# Editing a nanobody against the putative HNH nuclease YajD

Target, putative HNH nuclease YajD (possibly one domain of it): MLKSCVYCGDIHDRKYVCDKKPNKQKVISKADKFRWTKAWQNKRKYIRDRDRHMCQVCLRELYNTQQRYNYTNIQVHHVVPLVEDFSKRLDDSNLISVCTYHHSMAERGEISREELFNIK

Starting nanobody, numbered sequentially along the chain: QVKLQESGGGLVQPGESLTLSCAVSVRNFEIFGFGWYRQAPGKQREMVASINEELLTYYLDSVKGRFTVSRDNTKNTVKLQMNSLKPEDTAIYYCNAFQLLGGKLSDYWGQGTQVTVSS

Backbone model:
Amino acid sequence: MLKSCVYCGDIHDRKYVCDKKPNKQKVISKADKFRWTKAWQNKRKYIRDRDRHMCQVCLRELYNTQQRYNYTNIQVHHVVPLVEDFSKRLDDSNLISVCTYHHSMAERGEISREELFNIK
Amino acid sequence: QVKLQESGGGLVQPGESLTLSCAVSVRNFEIFGFGWYRQAPGKQREMVASINEELLTYYLDSVKGRFTVSRDNTKNTVKLQMNSLKPEDTAIYYCNAFQLLGGKLSDYWGQGTQVTVSS
Repeated sequence: MLKSCVYCGDIHDRKYVCDKKPNKQKVISKADKFRWTKAWQNKRKYIRDRDRHMCQVCLRELYNTQQRYNYTNIQVHHVVPLVEDFSKRLDDSNLISVCTYHHSMAERGEISREELFNIK
Repeated sequence: QVKLQESGGGLVQPGESLTLSCAVSVRNFEIFGFGWYRQAPGKQREMVASINEELLTYYLDSVKGRFTVSRDNTKNTVKLQMNSLKPEDTAIYYCNAFQLLGGKLSDYWGQGTQVTVSS
């Protein structure tokens, strides 16, 4: 029986194991463990204060910004992802506060890394 | 070009109030945003409150309902009304002015004023 896959959105046979299906055994990644550390919690707080608790992309009125001063649902984003280069995990220049909308765009590559690095 | 001078700090007992004031010397006061930051010994500096040129405010969760930031574009002053003060509010408080120019955020800082709330 074919059905839409909840993990990747493609249509598969229900017996097919999708590459995107999470492993049923709970696997704690190096990235997940890092996010639980006090070092990360302190750095996240520092970056939020640096960025005035605002989305830095919205502040510059980029990428379909609806309001310049956006304090809502702000995440601290790693421009170079943890899985790509863990050594940059606490580098201030690799960290930027963004709202959910712009965080999703950055993760999809719709905002370039160069542009995110140049936002100061 | 931009100078900030804080005043109004002091020693108070828990539950008392203080008003901090920041005198800002700048040509175009109305286009700046302002903030109050604090730093206690051994802790990271943290933003307590901010007010932008459109009068939109932000408050640290632990001070919401107790602190009020305001600006007077006629007198070029920024104020922080601090009510119901607690010992954990003890810190040096800094006035900050910020401006986004050409995509670059510029900051200007005062020297700070000490607020001490006895335990």

All structures here were modelled, so every effect on binding is a prediction rather than a measurement.

## Step 1: aspartate 107 to glycine

The binder's Asp107, in CDR3, formed a salt bridge with the target's Arg52. Replacing it with glycine gave a large predicted regression from the reference, at this point the starting design. The variant could not be placed reliably on the target. Glycine removes the charge and loosens the backbone, and either could have contributed.

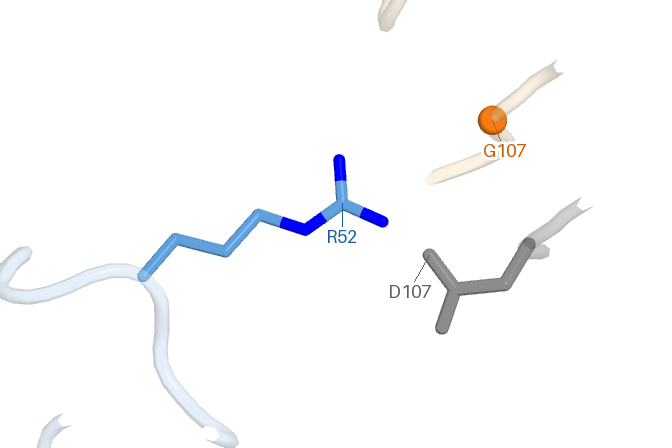
Aspartate 107 to glycine near the target's Arg52, with the old side chain in gray, the new residue in orange and the target in blue. Here and below, any dashes link polar atoms that lie close in one sampled model; the text goes by what most predictions agree on, which may be fewer bonds.

## Step 2: phenylalanine 98 to leucine

Phe98, also in CDR3, rested against the same target arginine. With leucine there, the binder likely ranked below the reference, and no dependable complex emerged. An aromatic ring offers arginine a flat face for stacking, which the smaller leucine probably could not replace.

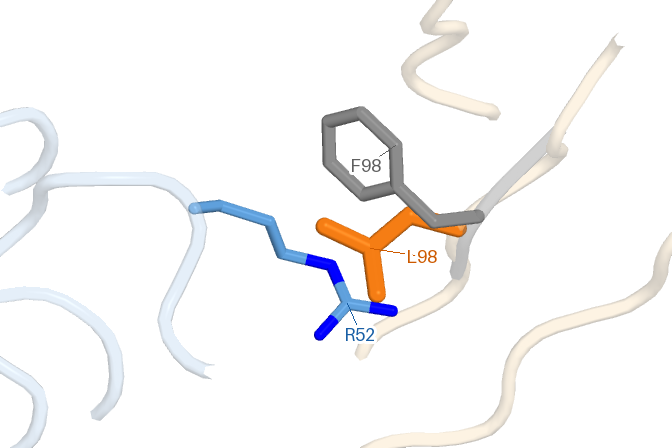
Phenylalanine 98 to leucine, beside the target's Arg52.

## Step 3: serine 50 to arginine

Ser50 in CDR2 only grazed the target's Tyr71. An arginine here was predicted to compromise binding severely. The model settled on no convincing arrangement, so I can only suspect that a long cation was hard to accommodate so close to the target's Arg52.

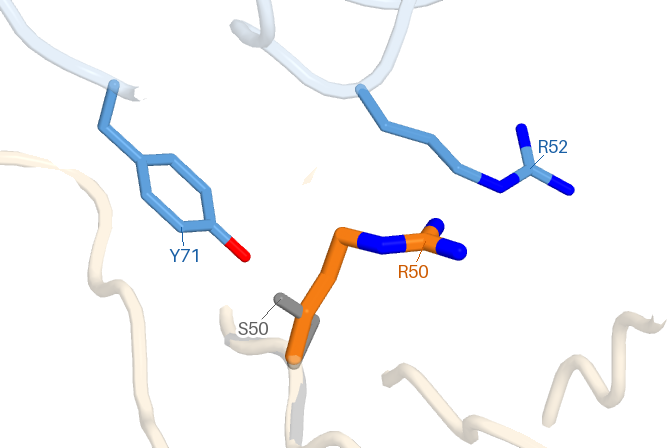
Serine 50 to arginine, overlaid on the earlier design's pose, with the target's Arg52 and Tyr71.

## Step 4: leucine 100 to lysine

Leu100 in CDR3 lay against Leu59 and Arg60, both helical residues of the target. Lysine brought a large predicted setback and left the binding mode uncertain. Plausibly it spoiled a nonpolar contact while bringing a positive charge up to an arginine.

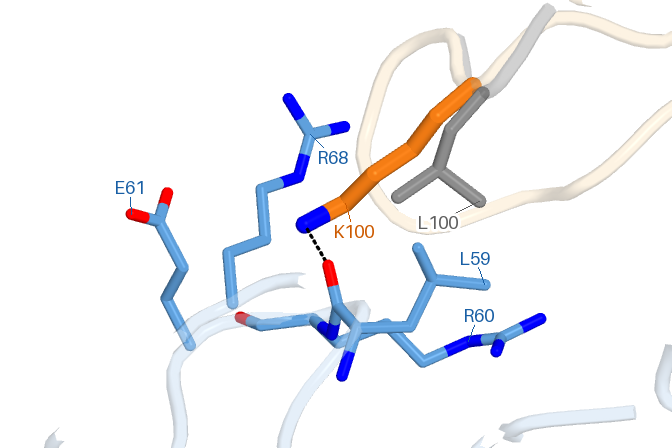
Leucine 100 to lysine, with the target's Leu59, Arg60, Glu61 and Arg68.

## Step 5: glycine 103 to arginine

Gly103 in CDR3 made a backbone hydrogen bond to the target's Arg60. With arginine in its place, the binder likely ranked above the reference, and this variant became the new reference.

The backbone bond survived, while the side chain reached the target's Leu62 and Ile119 and formed a salt bridge with Glu115. The binder's Leu100 lost touch with the target's Leu59. Covering surface that glycine could not reach probably explained the gain, though this step could not separate packing from charge.

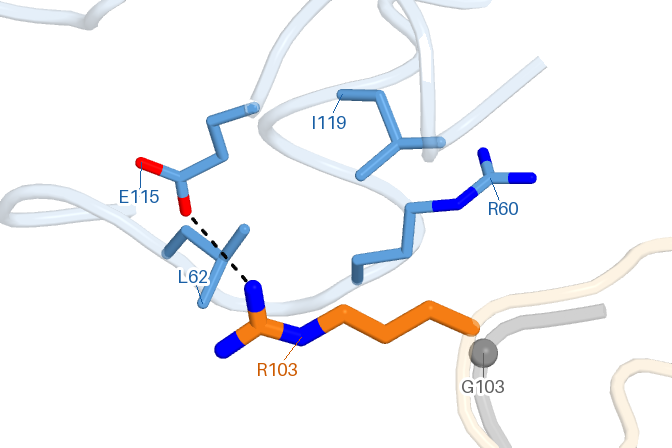
Glycine 103 to arginine, among the target's Arg60, Leu62, Glu115 and Ile119.

## Step 6: tyrosine 58 to phenylalanine

Tyr58 in CDR2 sat against the target's His53 and Tyr71 and hydrogen-bonded to the histidine. Phenylalanine was expected to leave binding much as it was, so the reference kept its tyrosine. The ring retained both neighbours without the hydrogen bond, suggesting that the hydroxyl contributed little.

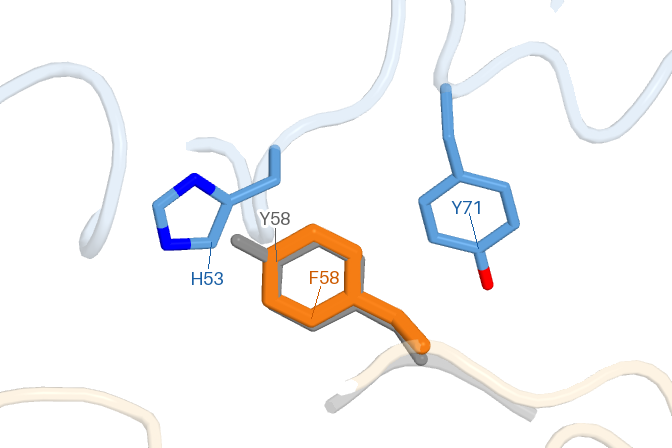
Tyrosine 58 to phenylalanine, beside the target's His53 and Tyr71.

## Step 7: leucine 100 to aspartate

In the current reference, Leu100 leaned on the target's Arg60. The edit to aspartate was a large predicted regression, with no trustworthy docking. An acid beside an arginine looks attractive, but both charges had now fared badly here, which pointed to a need for leucine's nonpolar bulk.

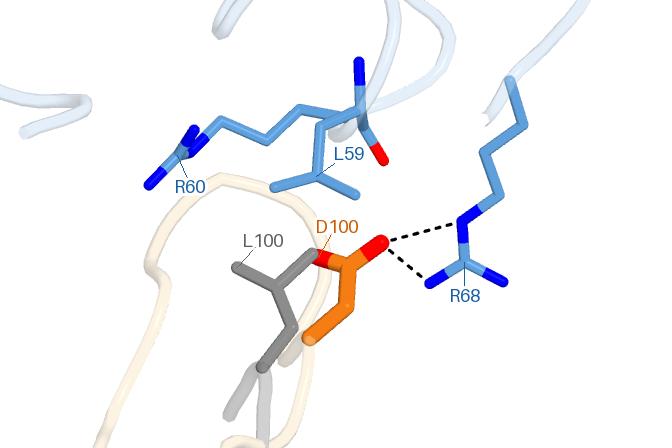
Leucine 100 to aspartate, with the target's Leu59, Arg60 and Arg68.

## Step 8: aspartate 107 to tyrosine

This edit replaced the binder's salt-bridging partner for the target's Arg52 with an aromatic ring. With Tyr107, the binder likely ranked below the reference.

The tyrosine lay along Arg52 and hydrogen-bonded to the backbone of the target's Arg50. Elsewhere, the binder's Glu54 came away from the target's Tyr69, and its Leu105 from Arg52. The new contacts apparently did not repay the lost ion pair.

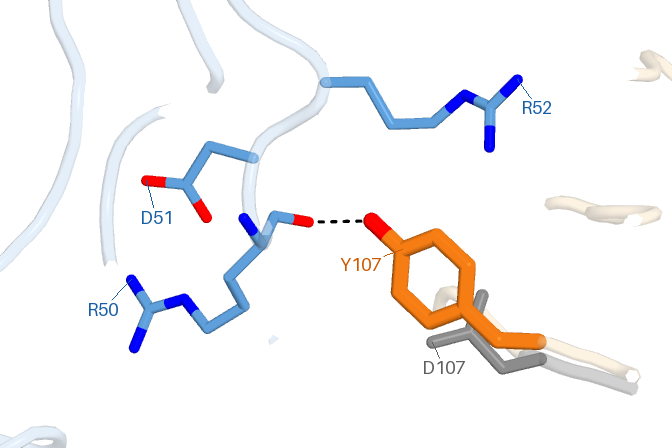
Aspartate 107 to tyrosine, near the target's Arg50, Asp51 and Arg52.

## Step 9: tyrosine 58 to leucine

Tyr58 still touched the target's His53 and Tyr71, with its hydroxyl bonded to the former. Leucine was predicted to improve binding, and the edit joined Arg103 in the reference.

Leu58 kept both neighbours, without the hydrogen bond. The binder's framework residues Tyr37 and Met47 gained packing against the target's Asp49, while Leu105 drew back from Arg52. Since phenylalanine had been neutral, I would credit the smaller, branched shape, which may have let the framework settle closer.

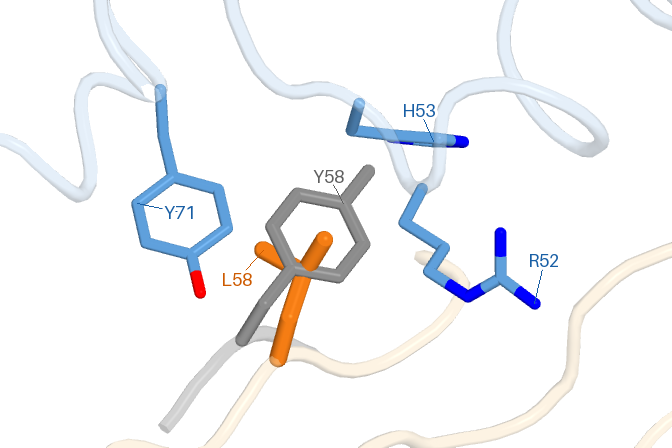
Tyrosine 58 to leucine, with the target's Arg52, His53 and Tyr71.

## Step 10: leucine 105 to glutamate

Leu105 in CDR3 now only brushed the target's Arg52, Leu59 and Arg60. Glutamate produced a large predicted drop from the reference, and the complex could not be modelled with confidence. Despite the nearby arginines, the site may have needed a nonpolar residue, perhaps to support the binder's own loop.

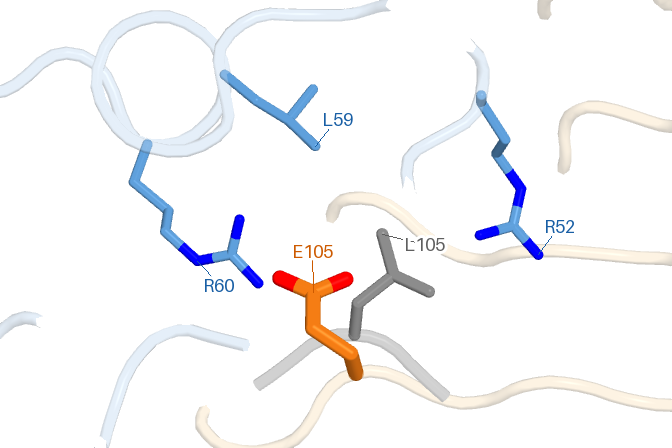
Leucine 105 to glutamate, superimposed on the earlier design's pose, with the target's Arg52, Leu59 and Arg60.

## Step 11: leucine 100 to histidine

Leu100 was by now back in contact with both Leu59 and Arg60 of the target. With histidine instead, the binder likely ranked far below the reference. The ring kept Leu59 but exchanged Arg60 for the target's Arg68. Like lysine and aspartate, histidine is more polar than leucine, and that seemed the common problem.

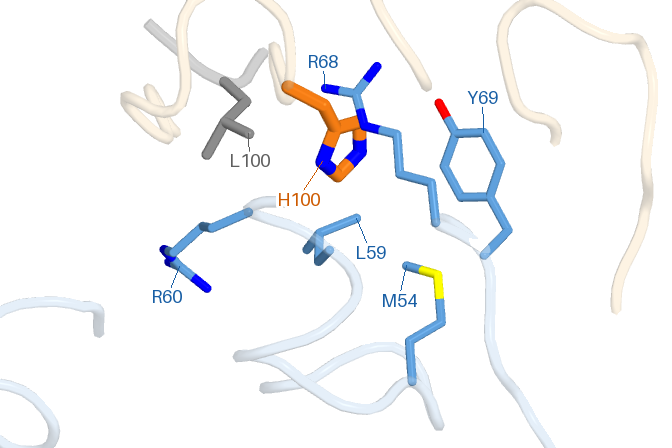
Leucine 100 to histidine, among the target's Met54, Leu59, Arg60, Arg68 and Tyr69.

## Step 12: leucine 105 to tyrosine

Here a larger, aromatic residue replaced Leu105, which skimmed the target's Arg52, Leu59 and Arg60. The edit was predicted to weaken binding greatly. Tyr105 made fuller contact with Leu59, but over in CDR2 the binder's Asn52 lost the target's Tyr69. The added bulk may have shifted the binder's seating.

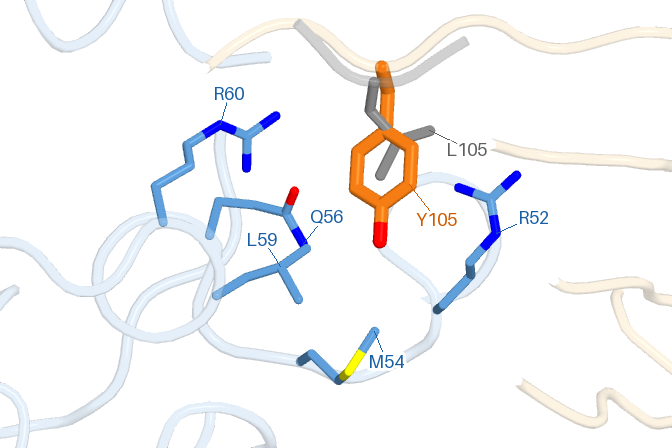
Leucine 105 to tyrosine, with the target's Arg52, Met54, Gln56, Leu59 and Arg60.

## Step 13: asparagine 52 to threonine

The binder's Asn52 in CDR2 lay against Tyr69, in a target loop. Threonine was a predicted improvement and was carried into the reference. It touched the same tyrosine, so the contacts did not explain the gain. Its methyl group may have suited the ring better, or its branching may have steadied CDR2.

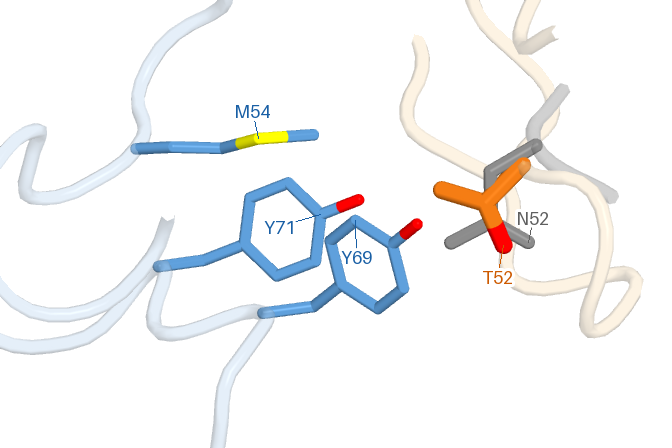
Asparagine 52 to threonine, near the target's Met54, Tyr69 and Tyr71.

## Step 14: leucine 105 to tryptophan

Leu105 remained in only glancing contact with the target's Arg52, Leu59 and Arg60. With tryptophan there, the binder likely fell far below the reference. The indole pressed against Arg52 and Leu59, while the binder's Tyr37 lost its packing with the target's Asp49. As with tyrosine, a local gain came with a loss elsewhere, which suggested crowding.

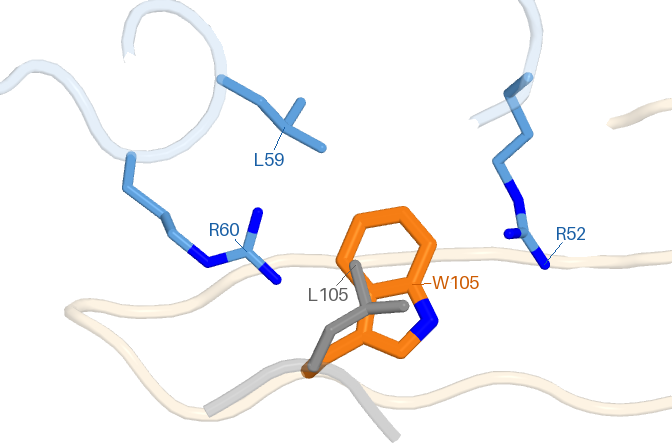
Leucine 105 to tryptophan, beside the target's Arg52, Leu59 and Arg60.

## Step 15: leucine 105 to aspartate

This edit put a short acid in place of the same leucine, at the fringe of the target's Arg52, Leu59 and Arg60. It was expected to compromise binding, though less than the other replacements here. Asp105 formed salt bridges with both arginines, which may have partly offset the cost of losing leucine and stripping water from a carboxylate.

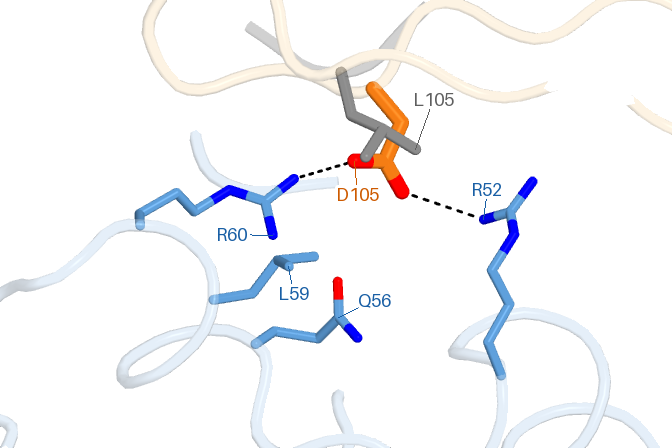
Leucine 105 to aspartate, with the target's Arg52, Gln56, Leu59 and Arg60.

## Step 16: aspartate 107 to tyrosine, in a new background

Asp107 still paired with the target's Arg52 when tyrosine was tried again, now alongside Leu58 and Thr52. The result was a predicted regression from the reference. This time the tyrosine found no lasting partner, and the binder's Gln44 lost its packing against the target's Asn42. The missing salt bridge, common to every edit at 107, was the likeliest cause.

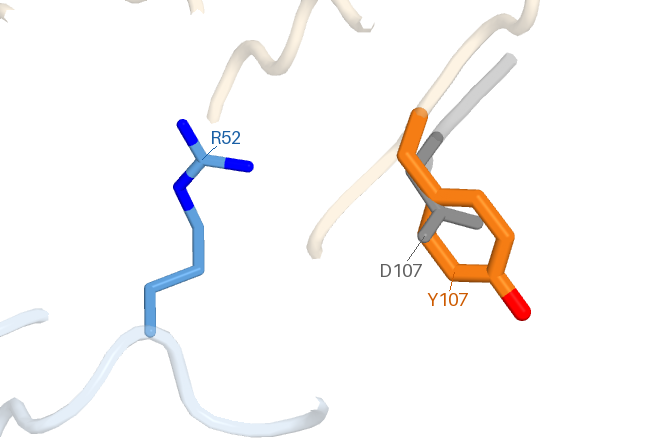
Aspartate 107 to tyrosine in the updated binder, near the target's Arg52.

## Step 17: phenylalanine 98 to tryptophan

Phe98 had the target's Arg52 as its partner. With tryptophan, the binder likely ranked above the reference, which it then replaced.

The indole kept Arg52 and extended to the target's Met54, Leu59 and Tyr69. Together with the leucine result, this suggested a largely hydrophobic patch that rewarded a broad aromatic surface and that phenylalanine had only partly covered.

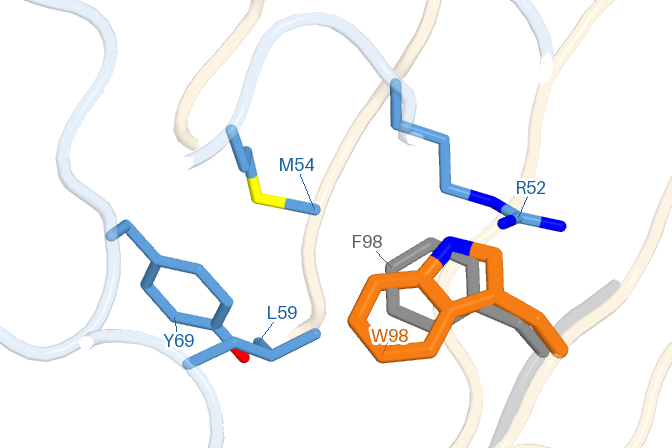
Phenylalanine 98 to tryptophan, among the target's Arg52, Met54, Leu59 and Tyr69.

## Step 18: arginine 103 to tyrosine

The binder's Arg103 now lay against the target's Arg60 and Leu62, with its backbone bond to Arg60 and its salt bridge to Glu115. Tyrosine left predicted binding about the same, and arginine stayed. Tyr103 preserved everything except the salt bridge, so that ion pair appeared dispensable.

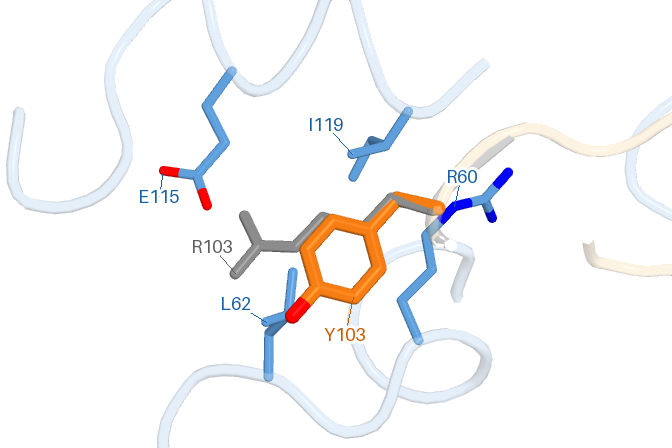
Arginine 103 to tyrosine, with the target's Arg60, Leu62, Glu115 and Ile119.

## Step 19: arginine 103 to histidine

Histidine next replaced the same arginine, the partner of the target's Arg60, Leu62 and Glu115. No appreciable change was predicted, and the reference stood. His103 also kept the backbone bond and the packing while giving up Glu115. The advantage over glycine therefore probably came from having a side chain against Arg60 and Leu62, more than from charge.

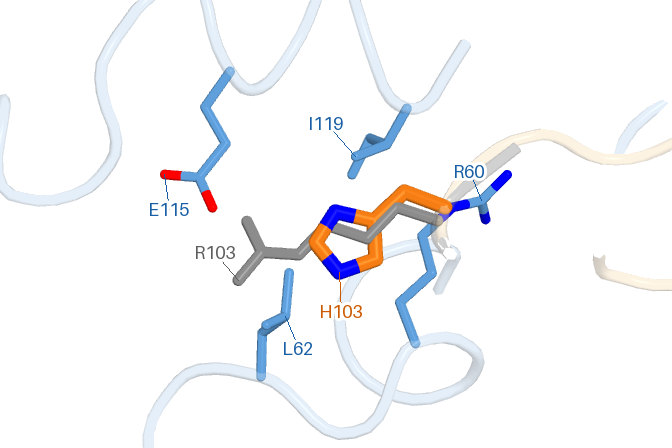
Arginine 103 to histidine, with the target's Arg60, Leu62, Glu115 and Ile119.

## The resulting design

The best design carried glycine 103 to arginine, tyrosine 58 to leucine, asparagine 52 to threonine and phenylalanine 98 to tryptophan. Its predicted binding was far better than that of the start, and its interface was modelled with confidence.

Final nanobody: QVKLQESGGGLVQPGESLTLSCAVSVRNFEIFGFGWYRQAPGKQREMVASITEELLTLYLDSVKGRFTVSRDNTKNTVKLQMNSLKPEDTAIYYCNAWQLLGRKLSDYWGQGTQVTVSS

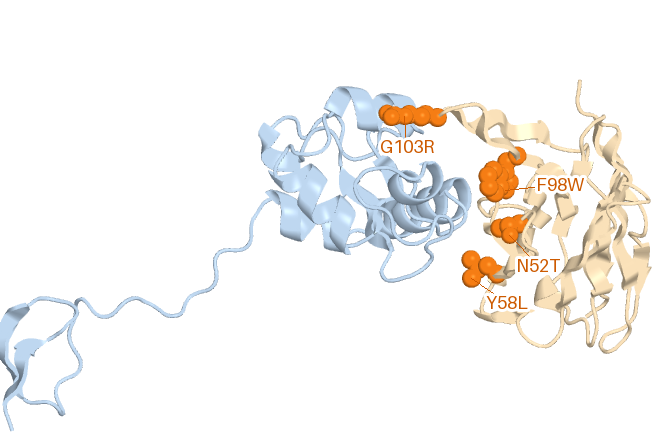
The final complex, with the target in pale blue, the binder in pale orange and the side chains that differ from the start as orange spheres.

## What this target wants from a binder

The predictions favored a binder built around the target's Arg52, with aspartate at 107 to pair with it and a large aromatic at 98 to cover it and the neighbouring Met54, Leu59 and Tyr69. Elsewhere in CDR3 they favored leucine at 100 and 105, by the target's Leu59 and Arg60. Position 103 needed a side chain able to reach the target's Leu62, and arginine, tyrosine and histidine served about equally.

In CDR2, the models preferred compact residues: threonine at 52 against the target's Tyr69, and leucine at 58 against its His53 and Tyr71. Other modelled contacts were never tested by an edit. The binder's Glu53 paired with the target's Arg68, and its Asn96 hydrogen-bonded to Arg52. In the framework, Gln44 met the target's Asn42, Glu46 paired with Lys45, and Tyr37 and Met47 held Asp49.

The predictions argued against removing the acid at 107, shrinking the ring at 98, or placing arginine at 50, polar residues at 100, or acids or aromatics at 105. Although the target's face was rich in arginine, adding acids did not help where it was tried. The predicted gains seemed to come mainly from better fit, with the existing salt bridge to Arg52 left intact.